The target is glycosyltransferase family protein 64 C3 from Arabidopsis thaliana. The site is a surface of helices and loops, with a small contribution from strands, and the binder is a nanobody (VHH). Every structure and binding change described here is a computational prediction, not an experimental observation.

Target sequence: DPDPCDATNQREFQKLRSDQITVLINGYSEYRIPLLQTIVASYSSSSIVSSILVLWGNPSTPDQLLDQLYQNLTQYSPGSASISLIQQSSSSLNARFLPRSSVDTRAVLICDDDVEIDQRSLEFAFSVWKSNPDRLVGTFVRSHGFDLQGKEWIYTVHPDKYSIVLTKFMMMKQDYLFEYSCKGGVEMEEMRMIVDQMRNCEDILMNFVAADRLRAGPIMVGAERVRDWGDARNEEVEERVRDVGLSSRRVEHRKRRGNCIREFHRVMGKMPLMYSYGKVVNSVGEQGLCRKAGKLVFCDRD

Starting nanobody: QVQLQESGGGLVQPGGSLRLSCAASGFTFSVYYMSWVRQAPGEGREWVSSISGSGGFTFYADSVKGRFTIARDNVKNTLYLLMDSLKSDDTAVYYCARELGEDGLKEGTFDHWGQGTQVTVSS

Structure prediction before any mutation:
């Protein structure tokens, strides 16, 4: 196999396609295959999607099942987008960010196999990204923070700012694949090892990479319709996944991700994450309520 | 066949200490996150602590941080919970649980549980 960090895989930004995106979607769980197929079909129907790479991370999946998955992906996905199924050599989360020579677009969309954004919102996100090609653009955001009482960095949610885009839906410049996987020397190597040890946090590390390179935070975009089957809060959950309370699962999750932030800070010797404010939405006309002639009406509207 | 067996529970006075053990077999212990989860009478299960496969990273619920210590011995395939400064609120059945680790892309769920060991902190 060719070295994914070979210089020939890093094409000049100006020579890459500007009118379309490549979707990189992870798959692992055999029982989520029907959902994965639905999501791939949905995104393949958009004219802005050039290709979809399904990155299969479970090395134990039988070849026959993968053959059937590929047939289903191509059979049930309309449009002209090319669809590939790539069996990865390991289950490492870092592998989702490996550069690939088949990616010929300036933008890549990193996403999960259990989250779907509607087509209009996908296209809107791309429009925002085209105006901000060096920024990470996504629909799910979180924050770092500093806990003054504990004197440590934490993973949290602020109501009015954010610094981290999640891989549930993360659109970015393809160059960041090389920055993450191929550059940064021993510091990046250690941080990628932390991701492997935590079995978590590759998205946080990508946010560190982007923030450090650009000295700017990410951009949150609104979506009209979101389907998130991976968050137990959103739907009735099968009995086997209700083994602890929802607040208890969120606490463990936050602590593990907070530990990642602290470890990345330790390795880099600095905190490159930067806050962003505000959400870009595909709506012009609703600016709150104003009183006109004794009635409450939307402002800036007649 | 995956088996998890807890031991070391008992009755203890407030301020006392206990050490729980969980013997694991039937799987490659060192690759899985392991957790302690407890259930007080009439309540749901509450996550207590987790430890990475190698043992390099540990995590605690706020209610037990500073008082409990999770550890593992990957040679003996045994998970431990050292409990100090016990309070009446710590009275519960304590379960050893293996994290599903479903590809590392999702928050873990627990796919195998021990039978539990009772810890009672008398008033």
């Amino acid at each position: 196999d060719p070295d994914p960090c070979d210089a020939t895989n890093q094409r000049e930004f100006q020579k890459l396609r500007s009118d379309q995106i490549t979707v990189l979607i992870n798959g692992y769980s055999e029982y989520r295959i029907p959902l994965l197929q639905t999501i791939v079909a949905s995104y393949s129907s958009s004219s802005i999607v050039s290709s979809i790479l399904v990155l299969w991370g479970n090395p134990s999946t039988p070849d026959q099942l993968l053959d059937q998955l590929y047939q289903n992906l191509t059979q049930y996905s309309p449009g002209s987008a090319s669809i590939s199924l790539i069996q990865q050599s390991s289950s490492s989360l870092n592998a989702r960010f490996l550069p690939r020579s088949s990616v010929d677009t300036r933008a890549v969309l990193i996403c999960d196999d259990d989250v779907e954004i509607d087509q209009r919102s996908l296209e809107f996100a791309f429009s925002v990204w085209k105006s901000n090609p060096d920024r990470l653009v996504g629909t799910f955001v979180r924050s770092h923070g500093f806990d003054l009482q504990g004197k440590e960095w934490i993973y949290t949610v602020h109501p009015d700012k954010y610094s981290i885009v999640l891989t549930k839906f993360m659109m970015m410049k393809q160059d960041y694949l090389f920055e993450y996987s191929c550059k940064g020397g021993v510091e990046m190597e250690e941080m990628r090892m932390i991701v492997d040890q935590m079995r978590n946090c590759e998205d946080i590390l990508m946010n560190f990479v982007a923030a450090d390179r650009l000295r700017a935070g990410p951009i949150m975009v609104g979506a009209e319709r979101v389907r998130d089957w991976g968050d137990a809060r959103n739907e009735e959950v099968e009995e086997r996944v209700r083994d602890v309370g929802l607040s208890s699962r969120r606490v463990e999750h936050r602590k593990r991700r907070g530990n990642c932030i602290r470890e990345f800070h330790r390795v880099m010797g600095k905190m490159p994450l930067m806050y962003s404010y505000g959400k870009v939405v595909n709506s012009v006309g609703e600016q709150g309520l104003c009183r006109k002639a004794g009635k409450l009406v939307f402002c800036d509207r007649d | 066949q995956v088996q998890l067996q807890e031991s070391g529970g008992g009755l203890v006075q407030p301020g006392g200490s206990l050490r729980l053990s969980c013997a694991a077999s039937g799987f490659t212990f060192s690759v899985y996150y392991m957790s302690w989860v407890r259930q007080a009478p009439g309540e749901g299960r509450e996550w207590v602590s987790s430890i990475s496969g190698s043992g390099g990273f540990t995590f605690y619920a706020d209610s037990v941080k500073g008082r409990f210590t999770i550890a593992r011995d990957n040679v003996k395939n045994t998970l431990y919970l050292l409990m100090d400064s016990l309070k009446s609120d710590d009275t519960a059945v304590y379960y050893c649980a293996r994290e599903l680790g479903e590809d590392g892309l999702k928050e873990g769920t627990f796919d195998h549980w021990g039978q539990g060991t009772q810890v009672t902190v008398s008033s």

Residues are numbered sequentially along each chain, not by an antibody scheme. Each mutant is made from, and compared with, the best design so far, called the incumbent. Replacements are always in the nanobody.

## Mutant 1: G101F

G101F, in CDR3, is predicted to stabilize the complex. Glycine offers only a backbone hydrogen bond to target R199, whereas phenylalanine rests against target Y28, S91 and R199, probably covering surface that glycine cannot reach. Elsewhere, the nanobody backbone gains hydrogen bonds to target G245 and N200. This mutant becomes the incumbent.

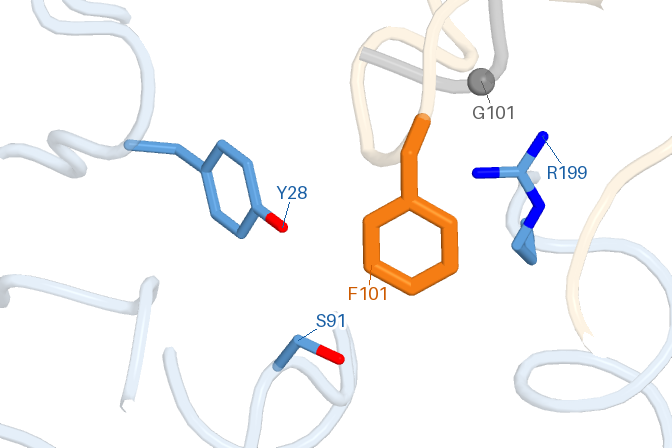
G101F beside target Y28, S91 and R199, with the old residue gray, the new side chain orange and target residues blue. These views use one predicted model apiece and draw its polar contacts as dashes; a bond that most other predictions lack is treated as absent in the text.

## Mutant 2: Y33A+D103Y+K106N

The calculation strongly disfavors Y33A+D103Y+K106N, so the incumbent stays. In CDR1, Y33 lies against target M198, R199 and R256 and hydrogen-bonds to the M198 backbone; alanine only grazes R256. Two lightly engaged CDR3 positions gain contacts: Y103 hydrogen-bonds to target R32 and D113, and N106 to the target backbone at R199. Losing the ring at 33 plausibly outweighs these gains, but three replacements and a shifted pose leave the cause uncertain.

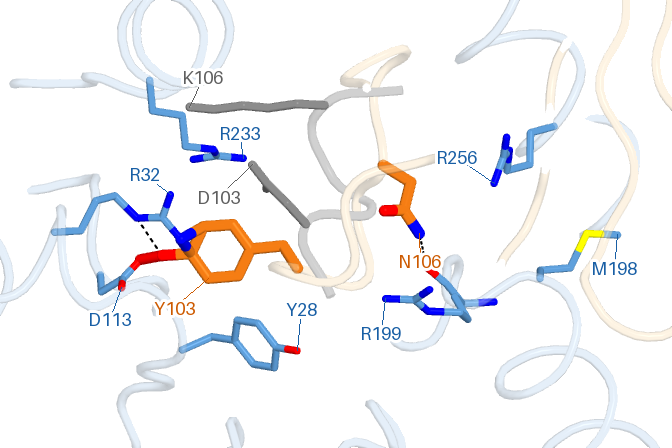
D103Y and K106N, with target residues including Y28, R32, D113 and R199.

## Mutant 3: Y33W+D103G+L105D

Y33W+D103G+L105D ranks slightly better, and all three replacements are carried forward. W33 keeps the tyrosine's contacts and adds a hydrogen bond to the target backbone at Q197. Position 103 remains marginal. Where L105 hardly reaches target D112, D105 forms salt bridges with target R142 and R257 and hydrogen bonds with Y155 and H253. A carboxylate suits this basic, polar patch, although its contribution is not isolated. Contacts lost by nanobody W47 and F101 may limit the gain.

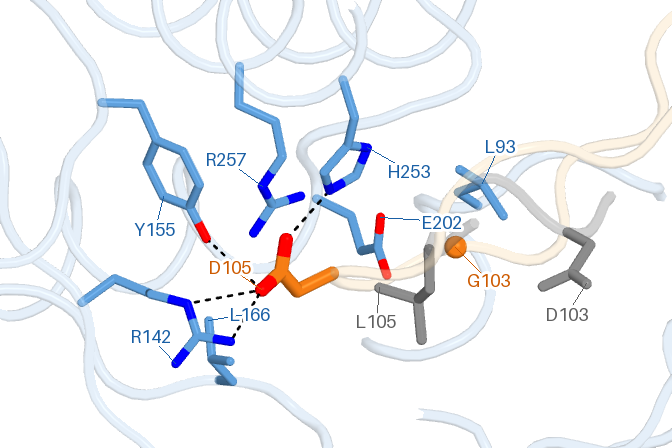
L105D and D103G, with target residues including R142, Y155, H253 and R257.

## Mutant 4: W33Q+F101A

W33Q+F101A is predicted to destabilize the complex and is set aside. Q33 hydrogen-bonds to target E252 but gives up the tryptophan's bonds to the target backbone and its packing against M198, R199 and R256. A101 still meets target R199, with a much smaller side chain. Both replacements remove rings, suggesting that broad surfaces suit these long methionine and arginine side chains.

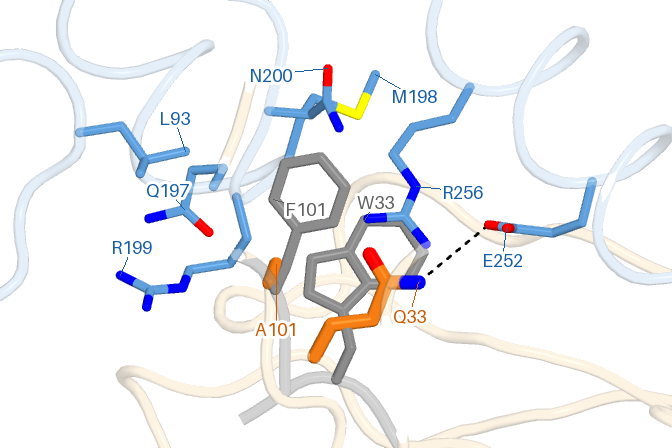
W33Q and F101A, with target residues including M198, R199, E252 and R256.

## Mutant 5: V31E+F57W

With V31E+F57W, the ranking is essentially unchanged and the incumbent remains. In CDR1, E31 only brushes target R199, as valine does, and forms no salt bridge. In CDR2, W57 retains the phenylalanine's contacts with target M198, N259 and E263 but not Q197. The larger ring appears to add little, and contacts elsewhere are both gained and lost.

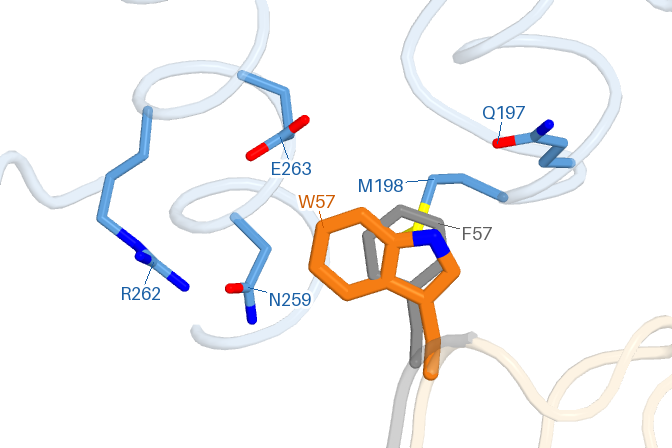
F57W beside target Q197, M198, N259, R262 and E263.

## Mutant 6: F57Y+T109W

F57Y+T109W is slightly favored by the calculation and becomes the incumbent. Y57 touches the same four target residues as phenylalanine. In CDR3, T109 scarcely meets target R249, while W109 lies against target R240. Aromatic rings often pair well with arginine, so this contact may explain the gain, though nanobody K65 also loses a potentially repulsive approach to target K255.

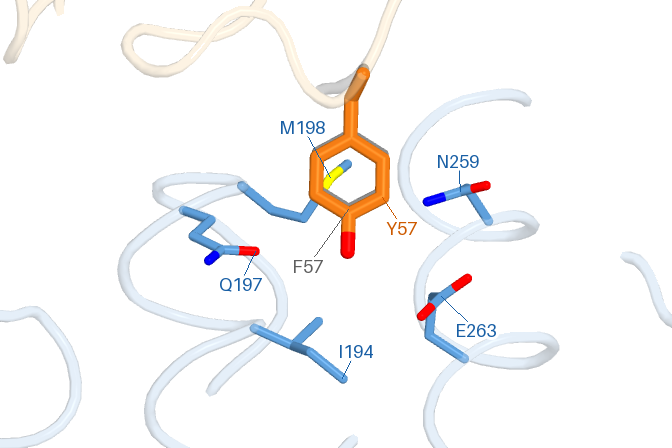
F57Y beside target I194, Q197, M198, N259 and E263.

## Mutant 7: S50T+F110Y

S50T+F110Y is neither favored nor disfavored, and is not kept. In CDR2, S50 hydrogen-bonds to target E252 and R256; threonine keeps only the first bond. In CDR3, Y110 preserves the phenylalanine's contact with target V244 but exchanges packing against R249 for a hydrogen bond to E252. These gains and losses may simply cancel.

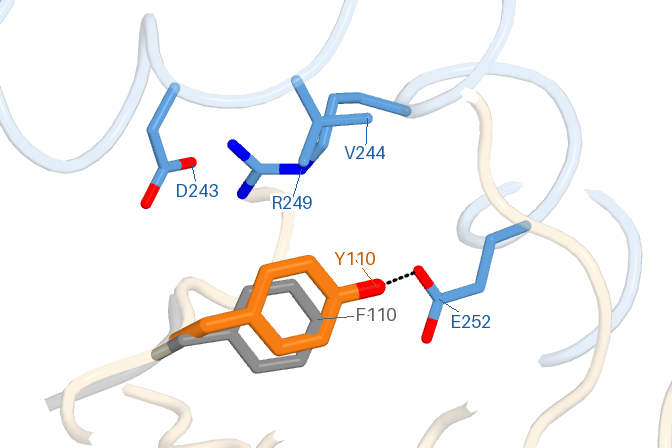
F110Y beside target D243, V244, R249 and E252.

## Mutant 8: S50E+E99D

S50E+E99D ranks far worse, leaving the incumbent in place. E50 replaces serine's hydrogen bonds with salt bridges to target R249 and R256. In CDR3, E99 already bridges both arginines, and the shorter D99 reaches only R249. Nanobody Y57 also loses packing against target Q197, N259 and E263. Accommodating the longer side chain at 50 or the shorter one at 99 may disturb neighboring contacts, so new salt bridges alone are a poor guide.

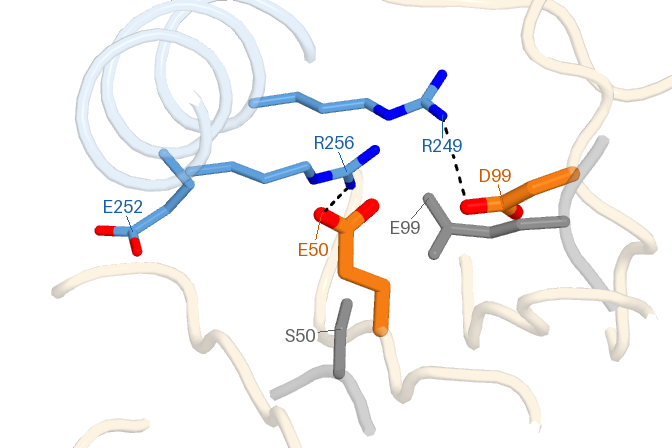
S50E and E99D beside target R249, E252 and R256.

## Mutant 9: S52L+G104N

The calculation disfavors S52L+G104N, and neither replacement is retained. CDR2 position 52 makes only glancing contact with either side chain. In CDR3, the G104 backbone hydrogen-bonds to target E202 and R257, whereas that of N104 bonds to R249. The nanobody shifts, and its S50 loses both hydrogen bonds. Glycine's small size and flexibility may be what lets this loop sit close to the target.

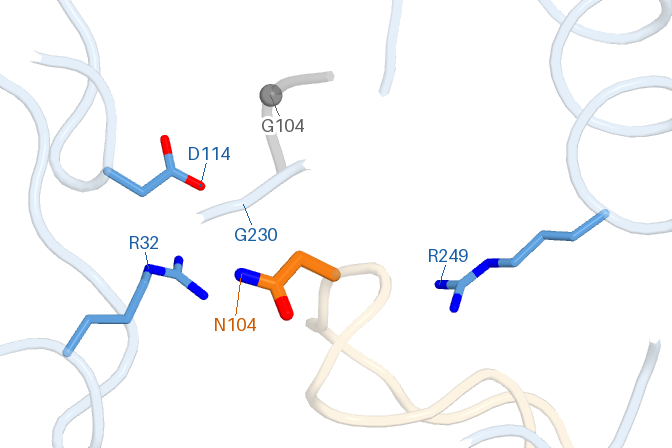
G104N with target R32, D114, G230 and R249, the old nanobody overlaid on the new pose.

## Mutant 10: V31D+S50D

V31D+S50D is predicted to stabilize the complex and takes over as incumbent. Position 31 goes from grazing target R199 to having no steady contact, making position 50 the likelier contributor. There, aspartate turns serine's hydrogen bond with target R256 into a salt bridge, apparently worth the close approach to negatively charged target E252. Nanobody Y57 also gains a hydrogen bond to target E263. Aspartate may fit better than the longer glutamate, although S50E is tested only alongside E99D.

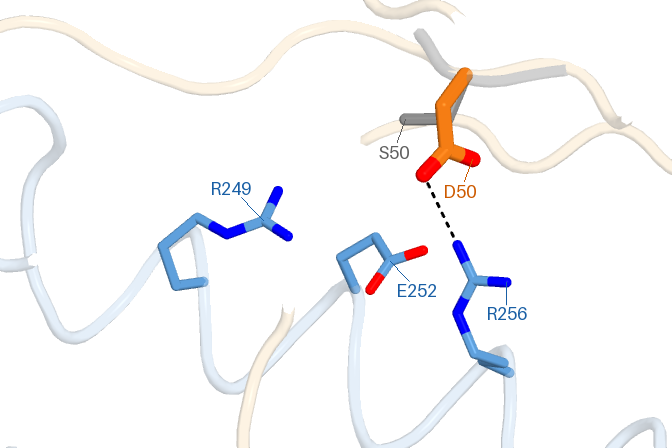
S50D beside target R249, E252 and R256.

## Mutant 11: D31E+E107H

Predicted stability hardly moves with D31E+E107H, so the incumbent stands. E31 gains a hydrogen bond to target R199, but through its backbone rather than its acidic group. In CDR3, E107 lies along target R249, R250 and H253; histidine drops R250 and adds a hydrogen bond to R249. Nanobody E99 and F110 meanwhile lose contacts with that arginine, which may offset the new bonds.

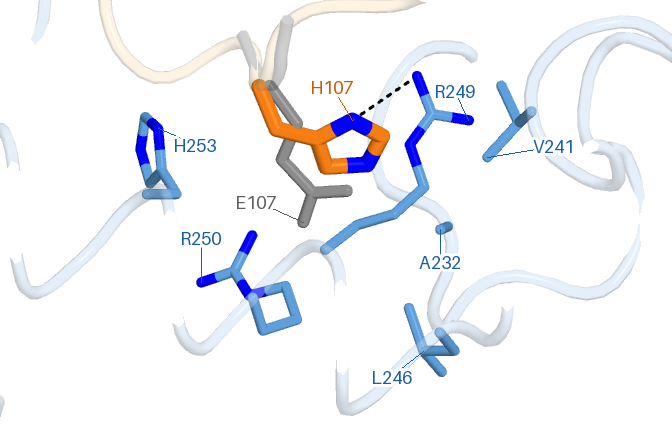
E107H, with target residues including R249, R250 and H253.

## Mutant 12: Y57S+G104H

Y57S+G104H ranks worse and is dropped. Serine only skims target M198, giving up the tyrosine's packing across Q197, M198 and E263 and its hydrogen bond to E263. H104 bonds to target R96, T167, R199 and E202, but glycine's backbone bonds to N200, E202 and R257 disappear and the pose changes. Either replacement could be responsible, though this again hints that position 104 prefers glycine.

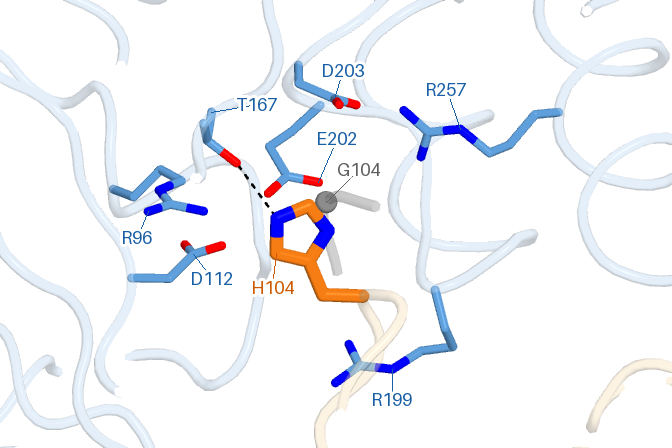
G104H, with target residues including R96, T167, R199 and E202.

## Mutant 13: F101V+F110W

F101V+F110W, both in CDR3, is predicted to destabilize the complex greatly and is not adopted. V101 keeps target R199 and reaches Y28 and L93, but loses R256. W110 keeps target R249 but loses V244. The nanobody repositions, and its framework residues R45 and W47 lose backbone hydrogen bonds to target G245 and S248. The phenylalanines may have the shapes needed to seat CDR3 and framework together, but their effects cannot be separated here.

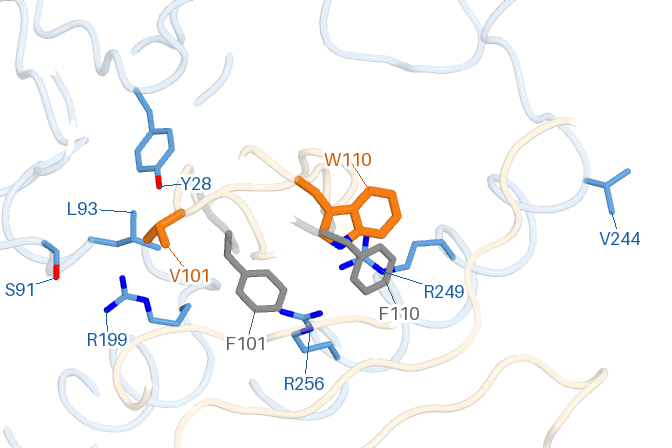
F101V and F110W, with target residues including R199, V244, R249 and R256.

## Mutant 14: D31V+D50W

D31V+D50W is heavily disfavored by the calculation, and the incumbent holds. V31 restores the starting residue and its faint contact with target R199. W50 presses against target E252 and R256 and hydrogen-bonds to E252, but cannot replace aspartate's salt bridge. Nanobody Y57 loses target E263, and nanobody E99 loses its bridge to target R249. Since earlier incumbents tolerate V31, added bulk and lost charge at 50 are the more probable cause.

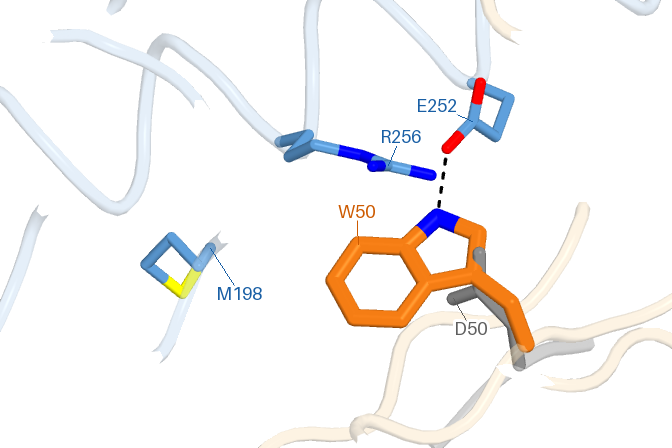
D50W beside target M198, E252 and R256.

## The resulting design

Mutant 10 is the overall best and ranks far better than the start, with a confidently predicted interface. It carries V31D+Y33W+S50D+F57Y+G101F+D103G+L105D+T109W.

Final nanobody: QVQLQESGGGLVQPGGSLRLSCAASGFTFSDYWMSWVRQAPGEGREWVSDISGSGGYTFYADSVKGRFTIARDNVKNTLYLLMDSLKSDDTAVYYCARELFEGGDKEGWFDHWGQGTQVTVSS

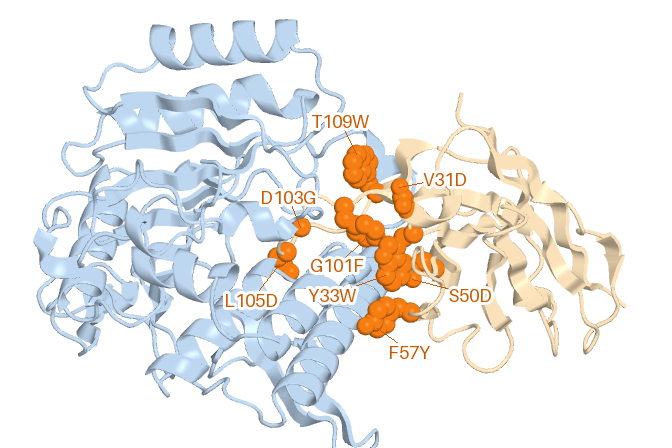
The whole final complex, with the target pale blue, the nanobody pale orange and side chains that differ from the start as orange spheres.

## What this target wants

The predictions favor aromatic rings against the target's long side chains. Nanobody W33, Y57, F59 and F101 together cover target M198, R199 and R256, while nanobody F110 and W113 cover target V244 and nanobody W109 meets target R240. Position 57 accepts phenylalanine, tyrosine or tryptophan, and position 110 accepts phenylalanine or tyrosine.

They also favor acids placed at target arginines: nanobody D50 at R256, E99 at R249 and R256, and D105 at R142 and R257. Glycine at nanobody position 104 supplies backbone hydrogen bonds, whereas positions 31 and 107 appear more permissive.

Because most replacements come in groups, preferences at single positions remain inferences. With that caution, the predictions argue against removing the rings at nanobody positions 33, 57 or 101, putting a long or bulky residue at 50, shortening E99, enlarging F110 to tryptophan, or adding a side chain at 104.